Side-chain replacements in a minibinder against an ImmA/IrrE family metallo-endopeptidase

The starting design was a helical minibinder of 68 residues, set with its third helix across strands and loops of an ImmA/IrrE family metallo-endopeptidase from Lacticaseibacillus. All structures and binding changes described here were computed from modelled interfaces, and none was measured.

Target sequence: MNDYLTQVLNYAFEHGIGVECSNDFCSDTPCASNPDARRIVINMNFHDQAQLPLQAAHEVGHILNRHSGFMYMFTLLKQGQEAEANRTAFHILVPMFFADTEAEDANSQAFMDAFHVPEPLVGMAETEIREYYNQSSKY

Starting binder sequence: MSKAIKKLREVLDKTEDEELRDFIEKVIKFAEKHGESDPMMVVILARLAAPDIPASKVSELVRKLKSR

The predicted pose of the binder on its target:
Amino acid sequence: MNDYLTQVLNYAFEHGIGVECSNDFCSDTPCASNPDARRIVINMNFHDQAQLPLQAAHEVGHILNRHSGFMYMFTLLKQGQEAEANRTAFHILVPMFFADTEAEDANSQAFMDAFHVPEPLVGMAETEIREYYNQSSKY
Amino acid sequence: MSKAIKKLREVLDKTEDEELRDFIEKVIKFAEKHGESDPMMVVILARLAAPDIPASKVSELVRKLKSR
Repeated sequence: MNDYLTQVLNYAFEHGIGVECSNDFCSDTPCASNPDARRIVINMNFHDQAQLPLQAAHEVGHILNRHSGFMYMFTLLKQGQEAEANRTAFHILVPMFFADTEAEDANSQAFMDAFHVPEPLVGMAETEIREYYNQSSKY
Repeated sequence: MSKAIKKLREVLDKTEDEELRDFIEKVIKFAEKHGESDPMMVVILARLAAPDIPASKVSELVRKLKSR
């Protein structure tokens, strides 16, 4: 299991979120969540293993933002909720990735490469990285 | 009418295990309610709605859907 995926699953567990990891689904089946029940299914057969931590954090984001109904990536229903979920996902992953990295050494492209961040989301991820370091530079 | 429901009913017709038949019927009802056409997504979503079903039955259904 990817080390960052493990960290996201531990984060989910600490927040009372039930997680099921399945090896049975197809390679193109996305992860999904039921926010009303605070449960997530992670497809461990997904073809892009490096992206699984981002998918998991995205589904956690739906739950933490108290979205309603079943959530999965291939529908664009409730488009504003997808943006909230993505922002929360980066809020979770950025501190995990950059925990021991000083601002002067931070490489946003390394973050994008580690999680296979989709191009449309790169700008949001860069904003979250910048805000992470702004919070930690209190003089 | 949906591809998911059509395929699920084909599997149901060939399934003798009563526990698995009961799960497939629940998955079909779930698919009808939500209008989802991808059978794998219907199974994931039904699993999210019914966590008490044995994981082995979910796995068996997924395997039967893949073999078609």

On the binder's third helix, Met40, Val43 and Ile44 gathered around target Phe25, Leu48 lay against the strands, and Arg47 formed a salt bridge with target Glu20. Binder Phe30, His34, Leu45 and Ala49 met target Phe70. From the fourth helix, Ser59, Val62 and Lys66 reached the target loop carrying Asp24, Phe25 and Cys26. Each variant was made from, and compared with, the best design so far, here called the template.

Relative to the starting template, V62M made a poorer predicted binder. Val62, on the fourth helix, had rested against target Asp24 and Phe25, and with methionine there the complex could not be modelled reliably. A compact, branched side chain may suit this spot better than a long, flexible one.

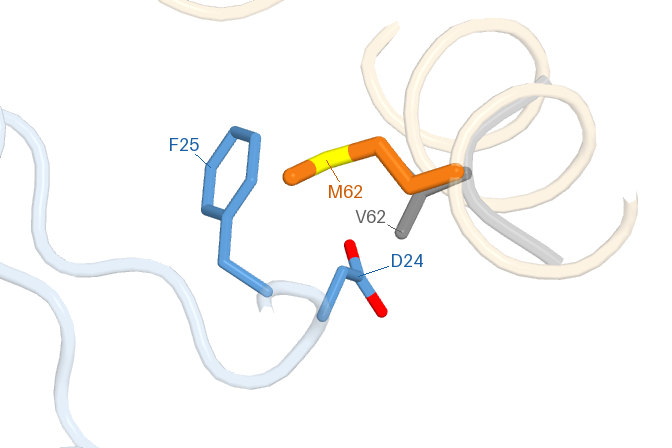
V62M is overlaid on the template's pose beside target Asp24 and Phe25, with the old side chain gray, the new one orange and target residues blue. Each close-up shows one of several predicted models, with close polar atoms joined by dashes; some don't hold up in repeat predictions, and the text doesn't count them.

For L45W, the predicted change in binding was essentially nil. Tryptophan at this third-helix position touched target Phe70 and Tyr72, just as leucine had, suggesting that the aromatic patch had room for a large ring. Elsewhere, binder Arg47 no longer sat near the like-charged target Arg39. The template was kept.

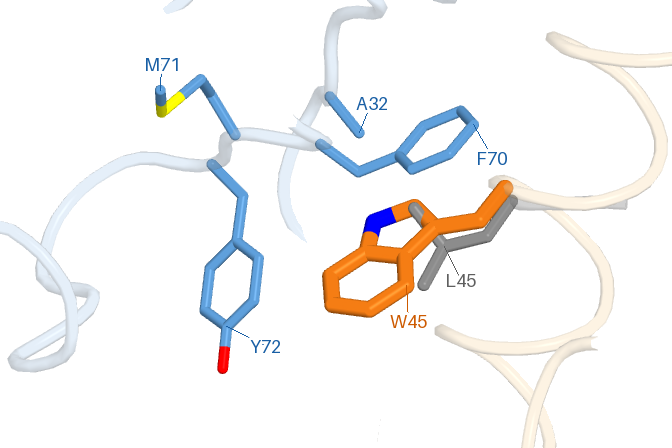
L45W is shown with target Ala32, Phe70, Met71 and Tyr72.

R47E/L48M/A49H/K66A reduced modelled engagement of the target, and no dependable pose emerged. In the template, Arg47 had paired with target Glu20, Leu48 had lain on the strands, Ala49 had touched target Phe70, and Lys66 had hydrogen-bonded to the backbone of target Asp24 and Phe25. Glutamate would face a like charge at Glu20, and alanine could not make lysine's hydrogen bonds, but the loss could not be assigned to any one replacement.

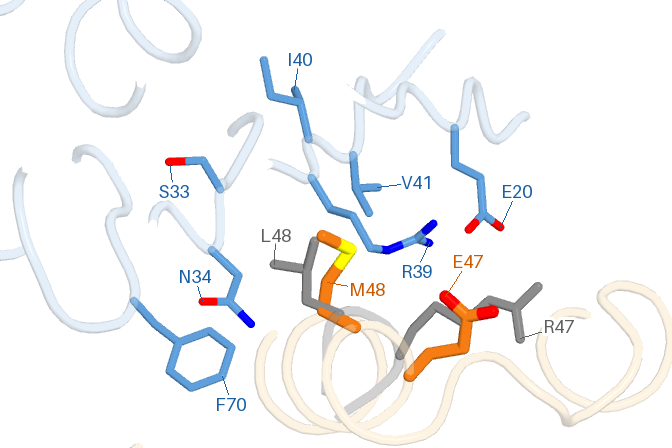
L48M and R47E are overlaid on the template's pose near target Glu20, Asn34, Arg39, Val41 and Phe70.

The L48F variant was predicted to underperform the template. Leu48 had nestled among target Ala32, Ser33, Asn34, Arg39, Ile40, Val41 and Phe70, whereas the variant could not be placed with confidence. Since both side chains are hydrophobic, the likely difficulty was shape, with a rigid, flat ring fitting badly in the space leucine had filled.

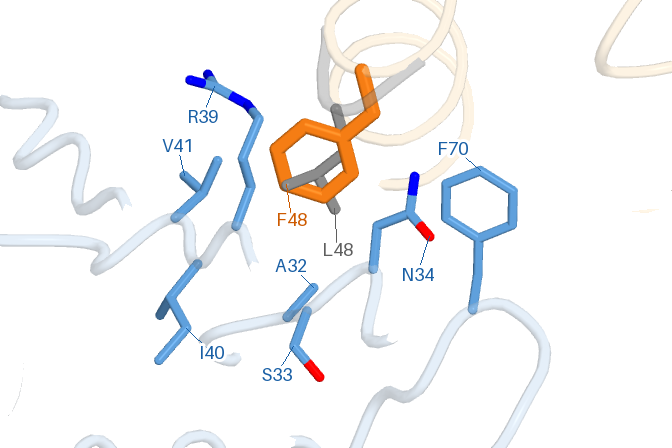
L48F is overlaid on the template's pose among target Ala32, Ser33, Asn34, Arg39, Ile40, Val41 and Phe70.

K3E/I44M/L45W/V62I made a better predicted binder and became the template. Ile44 had touched target Phe25, Thr29 and Val41, and Met44 kept Phe25 and Val41 while exchanging Thr29 for Cys31 and Ala32. Trp45 and Ile62 retained their predecessors' partners, and position 3, on the first helix, stayed clear of the target. Methionine's reach toward the strands was a plausible source of the gain, though it was not tested separately. Isoleucine at 62, unlike the earlier methionine, preserved valine's branching close to the backbone.

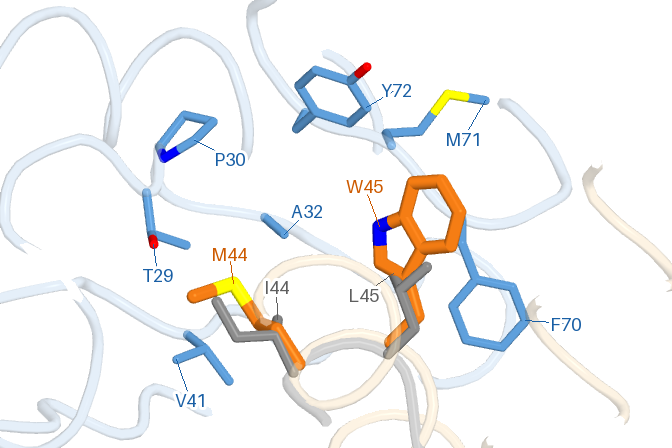
I44M and L45W are shown with target Thr29, Pro30, Ala32, Val41, Phe70, Met71 and Tyr72.

With M44A, computed binding fell sharply. Met44 had spanned target Phe25, Cys31, Ala32 and Val41, and the alanine variant had no reliable pose. A lone methyl group probably left too much of this hydrophobic space empty, where isoleucine and methionine had both been large enough to serve.

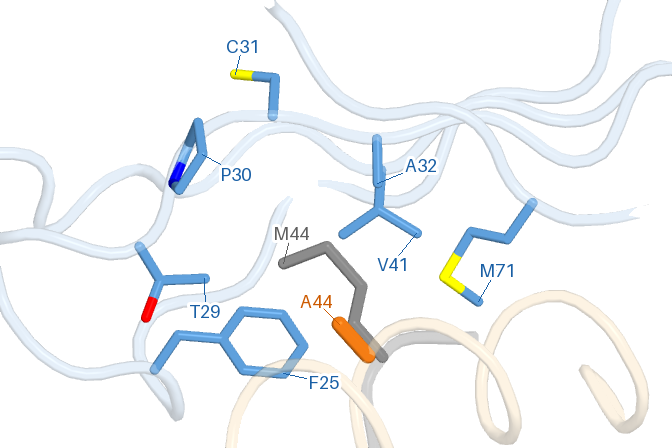
M44A is shown with target Phe25, Thr29, Pro30, Cys31, Ala32, Val41 and Met71.

M40L greatly weakened predicted engagement of the target. Met40, early in the third helix, had lain along target Phe25, Cys26 and Thr29, and with leucine the binder could not be positioned dependably. Although this replacement is usually considered conservative, leucine is shorter and forked, and it may have been unable to follow the loop as methionine's slender chain did.

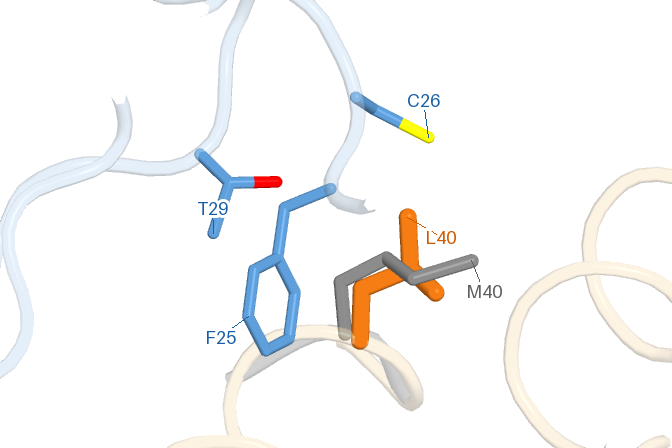
M40L is overlaid on the template's pose beside target Phe25, Cys26 and Thr29.

The M44Q/L48F/S59F variant fell far below the template in predicted binding and yielded no trustworthy pose. It put a polar amide in Met44's hydrophobic site and removed the hydroxyl with which Ser59 bonded to target Asp24. It also replaced Leu48, whose backbone in this template hydrogen-bonded to target Asn34 and Arg39. L48F had already been unfavorable alone, but the share of each replacement here remained unknown.

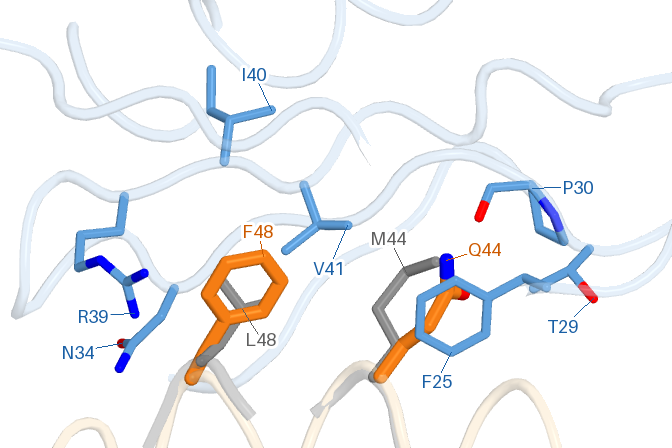
L48F and M44Q are overlaid on the template's pose near target Phe25, Thr29, Asn34, Arg39 and Val41.

T15V made the design a better binder in the model and was carried forward. Neither threonine nor valine at this loop position had lasting contact with the target, so the interface did not explain the gain. Exchanging a hydroxyl for a methyl may have helped the binder's own packing.

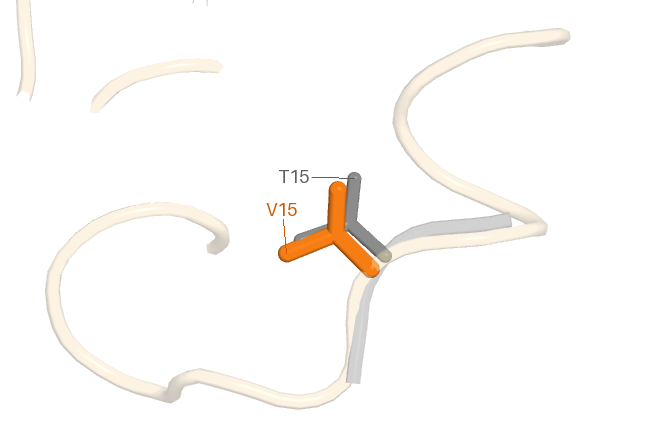
T15V is shown, with no target residue near enough to draw.

For F30M, there was no appreciable change in predicted binding, and the template stayed. Methionine on the second helix leaned on target Phe70 as phenylalanine had, while binder Arg47 picked up a packing contact with target Glu20. An aromatic ring did not seem necessary at position 30.

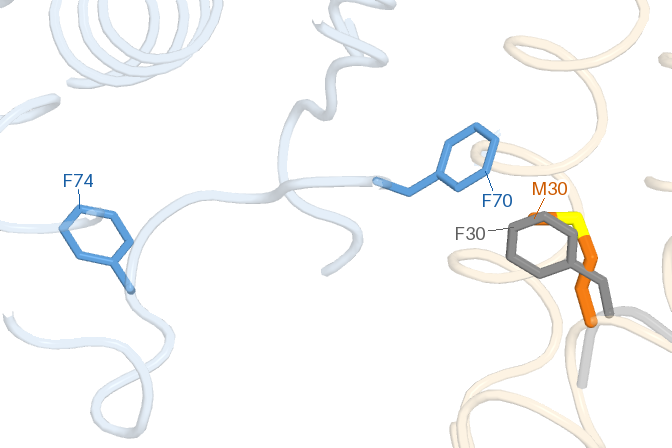
F30M is shown with target Phe70 and Phe74.

L8A improved modelled engagement and gave the next template. Position 8, on the first helix, had no persistent target partner before or after. However, binder Arg47 now pressed against target Glu20 and no longer lay close to target Arg39. That shift looked electrostatically favorable, but similar changes had accompanied L45W and F30M without benefit, so it was an uncertain explanation.

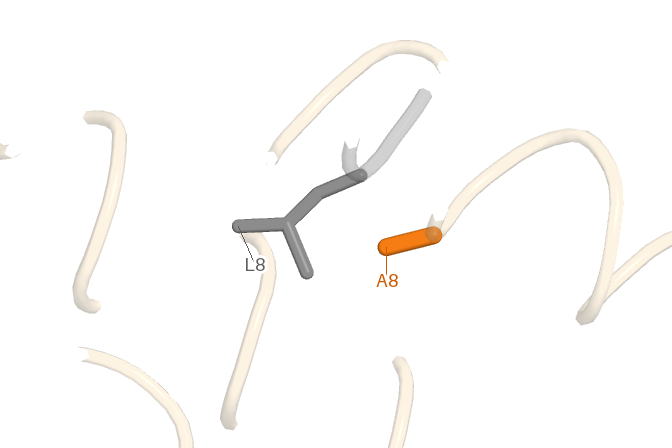
L8A is shown, with no target residue within drawing range.

The R68L variant was predicted to outperform the template and took its place. The binder's C-terminal residue made no stable target contact as either arginine or leucine. Elsewhere, binder Phe30 and Ala49 both lost touch with target Phe70. These contacts gave no clear reason for the improvement.

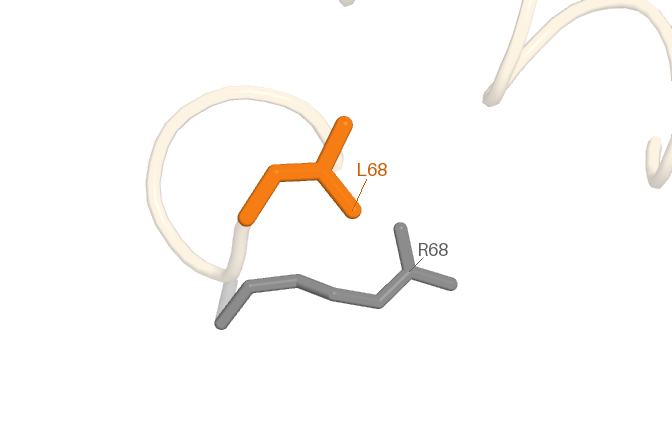
R68L is shown, with no target residue close by.

D13A/E18P/K29R/A50N made a stronger predicted binder, and all four replacements were retained. They lay on the first helix, the second helix and the loop after the third, and none engaged the target before or after. Alanine favors helices and proline can suit a helix's start, so the fold may have benefited, but no individual effect was established.

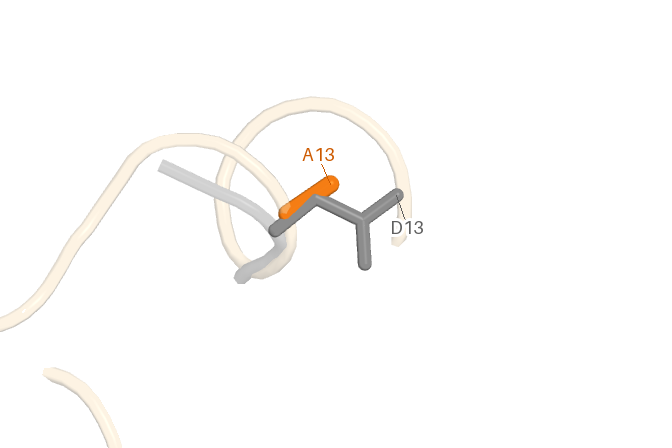
D13A is shown, with no target residue near enough to include.

With M44D, the predicted change in binding was a large decrease. Met44 had still been seated against target Phe25, Cys31, Ala32 and Val41, and the aspartate variant could not be placed reliably. Burying a short, charged side chain there would be expected to cost both hydration and packing. Together with M44A, this pointed to a need for nonpolar bulk.

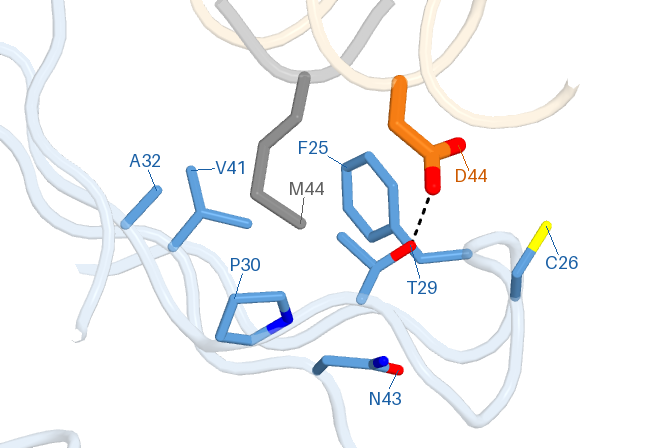
M44D is shown with target Phe25, Cys26, Thr29, Pro30, Ala32, Val41 and Asn43.

F30A left modelled engagement comparable to that of the template, which was kept. Phe30 had by now been touching target Met71, and alanine made no lasting contact. Binder Leu48 gained contact with target Phe70, while Met44 lost target Cys31. As with F30M, the ring at position 30 appeared dispensable.

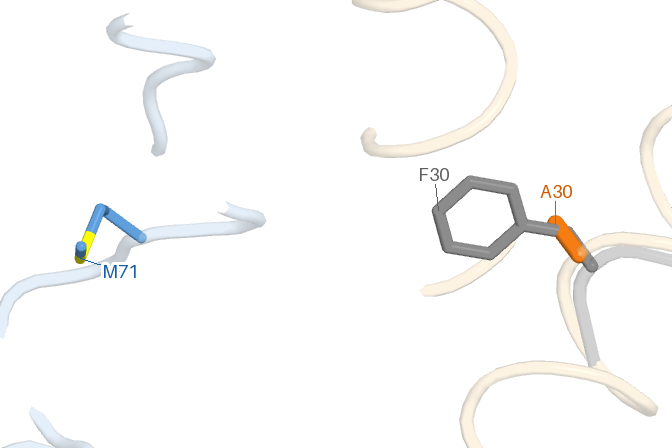
F30A is shown beside target Met71.

The I53V variant roughly matched the template in predicted binding and was not adopted. Position 53, in the loop before the fourth helix, stayed off the target with either side chain. Binder Lys66 gained packing against target Phe25, with no evident benefit.

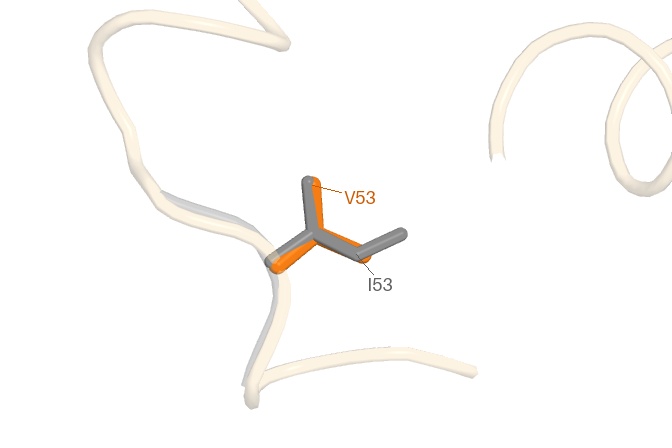
I53V is shown, with no target residue in the close-up.

R9K/V42A/K64L made a better predicted binder and became the template. These positions, on the first, third and fourth helices, had no sustained target contact in either form. Some packing elsewhere disappeared, namely binder Met40 with target Thr29, Met44 with Cys31 and Arg47 with Glu20, although the Arg47 salt bridge survived. The contacts did not account for the gain, and the replacements were not separated.

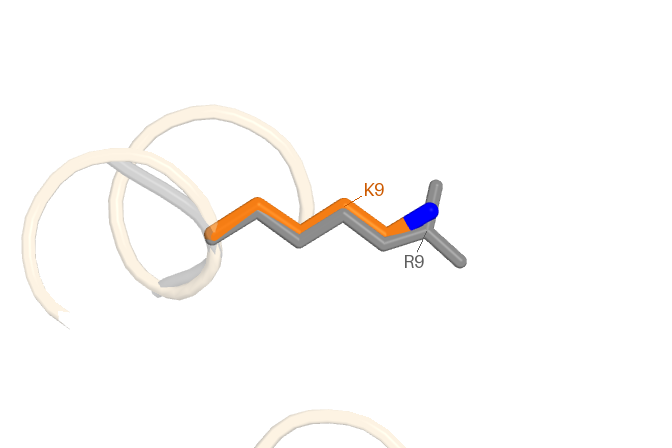
R9K is shown, with no target residue close enough to draw.

For V15T/F30A/W45L, predicted binding decreased, so the template stood. Trp45 had covered target Met71, Tyr72 and Met73, whereas leucine returned to Phe70 and Tyr72. Ala30 gave up the contact with target Met71, and position 15 remained off the interface. New contacts from binder Glu36 and Met41 to target Tyr72, and from Arg47 to Glu20, did not compensate. Undoing the helpful T15V may have contributed, as may removing two large side chains beside Met71, although single changes at 30 and 45 had been neutral in earlier templates.

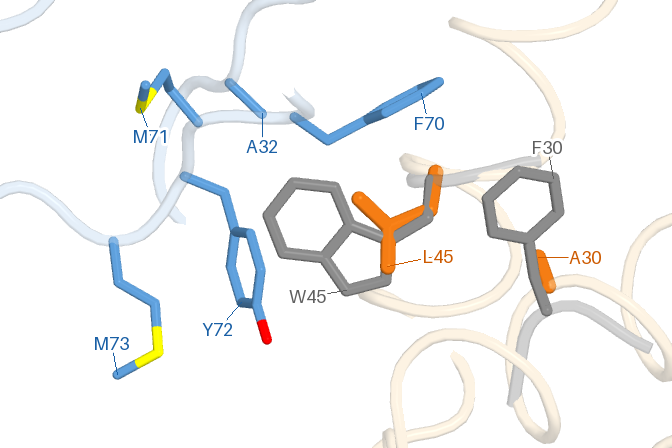
W45L and F30A are shown with target Ala32, Phe70, Met71, Tyr72 and Met73.

The best design overall was the template that emerged from R9K/V42A/K64L. It carried K3E/L8A/R9K/D13A/T15V/E18P/K29R/V42A/I44M/L45W/A50N/V62I/K64L/R68L, had a confidently modelled interface and was predicted to bind far better than the starting design.

Final binder sequence: MSEAIKKAKEVLAKVEDPELRDFIEKVIRFAEKHGESDPMMAVMWARLANPDIPASKVSELIRLLKSL

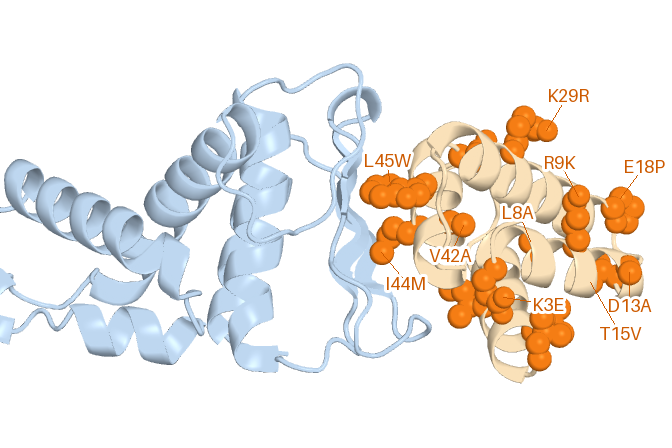
The final complex is shown with the target pale blue, the binder pale orange and the side chains that differ from the start as orange spheres.

The predictions favored a binder whose third helix supplied closely fitted hydrophobic side chains. These were methionine at 40 against target Phe25 and Cys26, a long nonpolar residue such as methionine at 44 against target Phe25, Ala32 and Val41, and leucine at 48 on the strands around target Asn34. Binder Val43 and a branched valine or isoleucine at 62 completed the packing around Phe25. Position 45 accepted leucine or tryptophan, with tryptophan covering target Met71 to Met73 in the best design, while position 30 was permissive.

Around that core, the favored design paired binder Arg47 with target Glu20, presented Ser59 and Arg63 to target Asp24, and bonded Lys66 to the backbone of target Asp24 and Phe25, though none of these binder residues was tested alone. The predictions argued against alanine or aspartate at 44, leucine at 40, phenylalanine at 48 and methionine at 62. They favored preserving the fit at those positions and seeking further gains away from the interface, where several replacements helped for reasons the contacts left unexplained.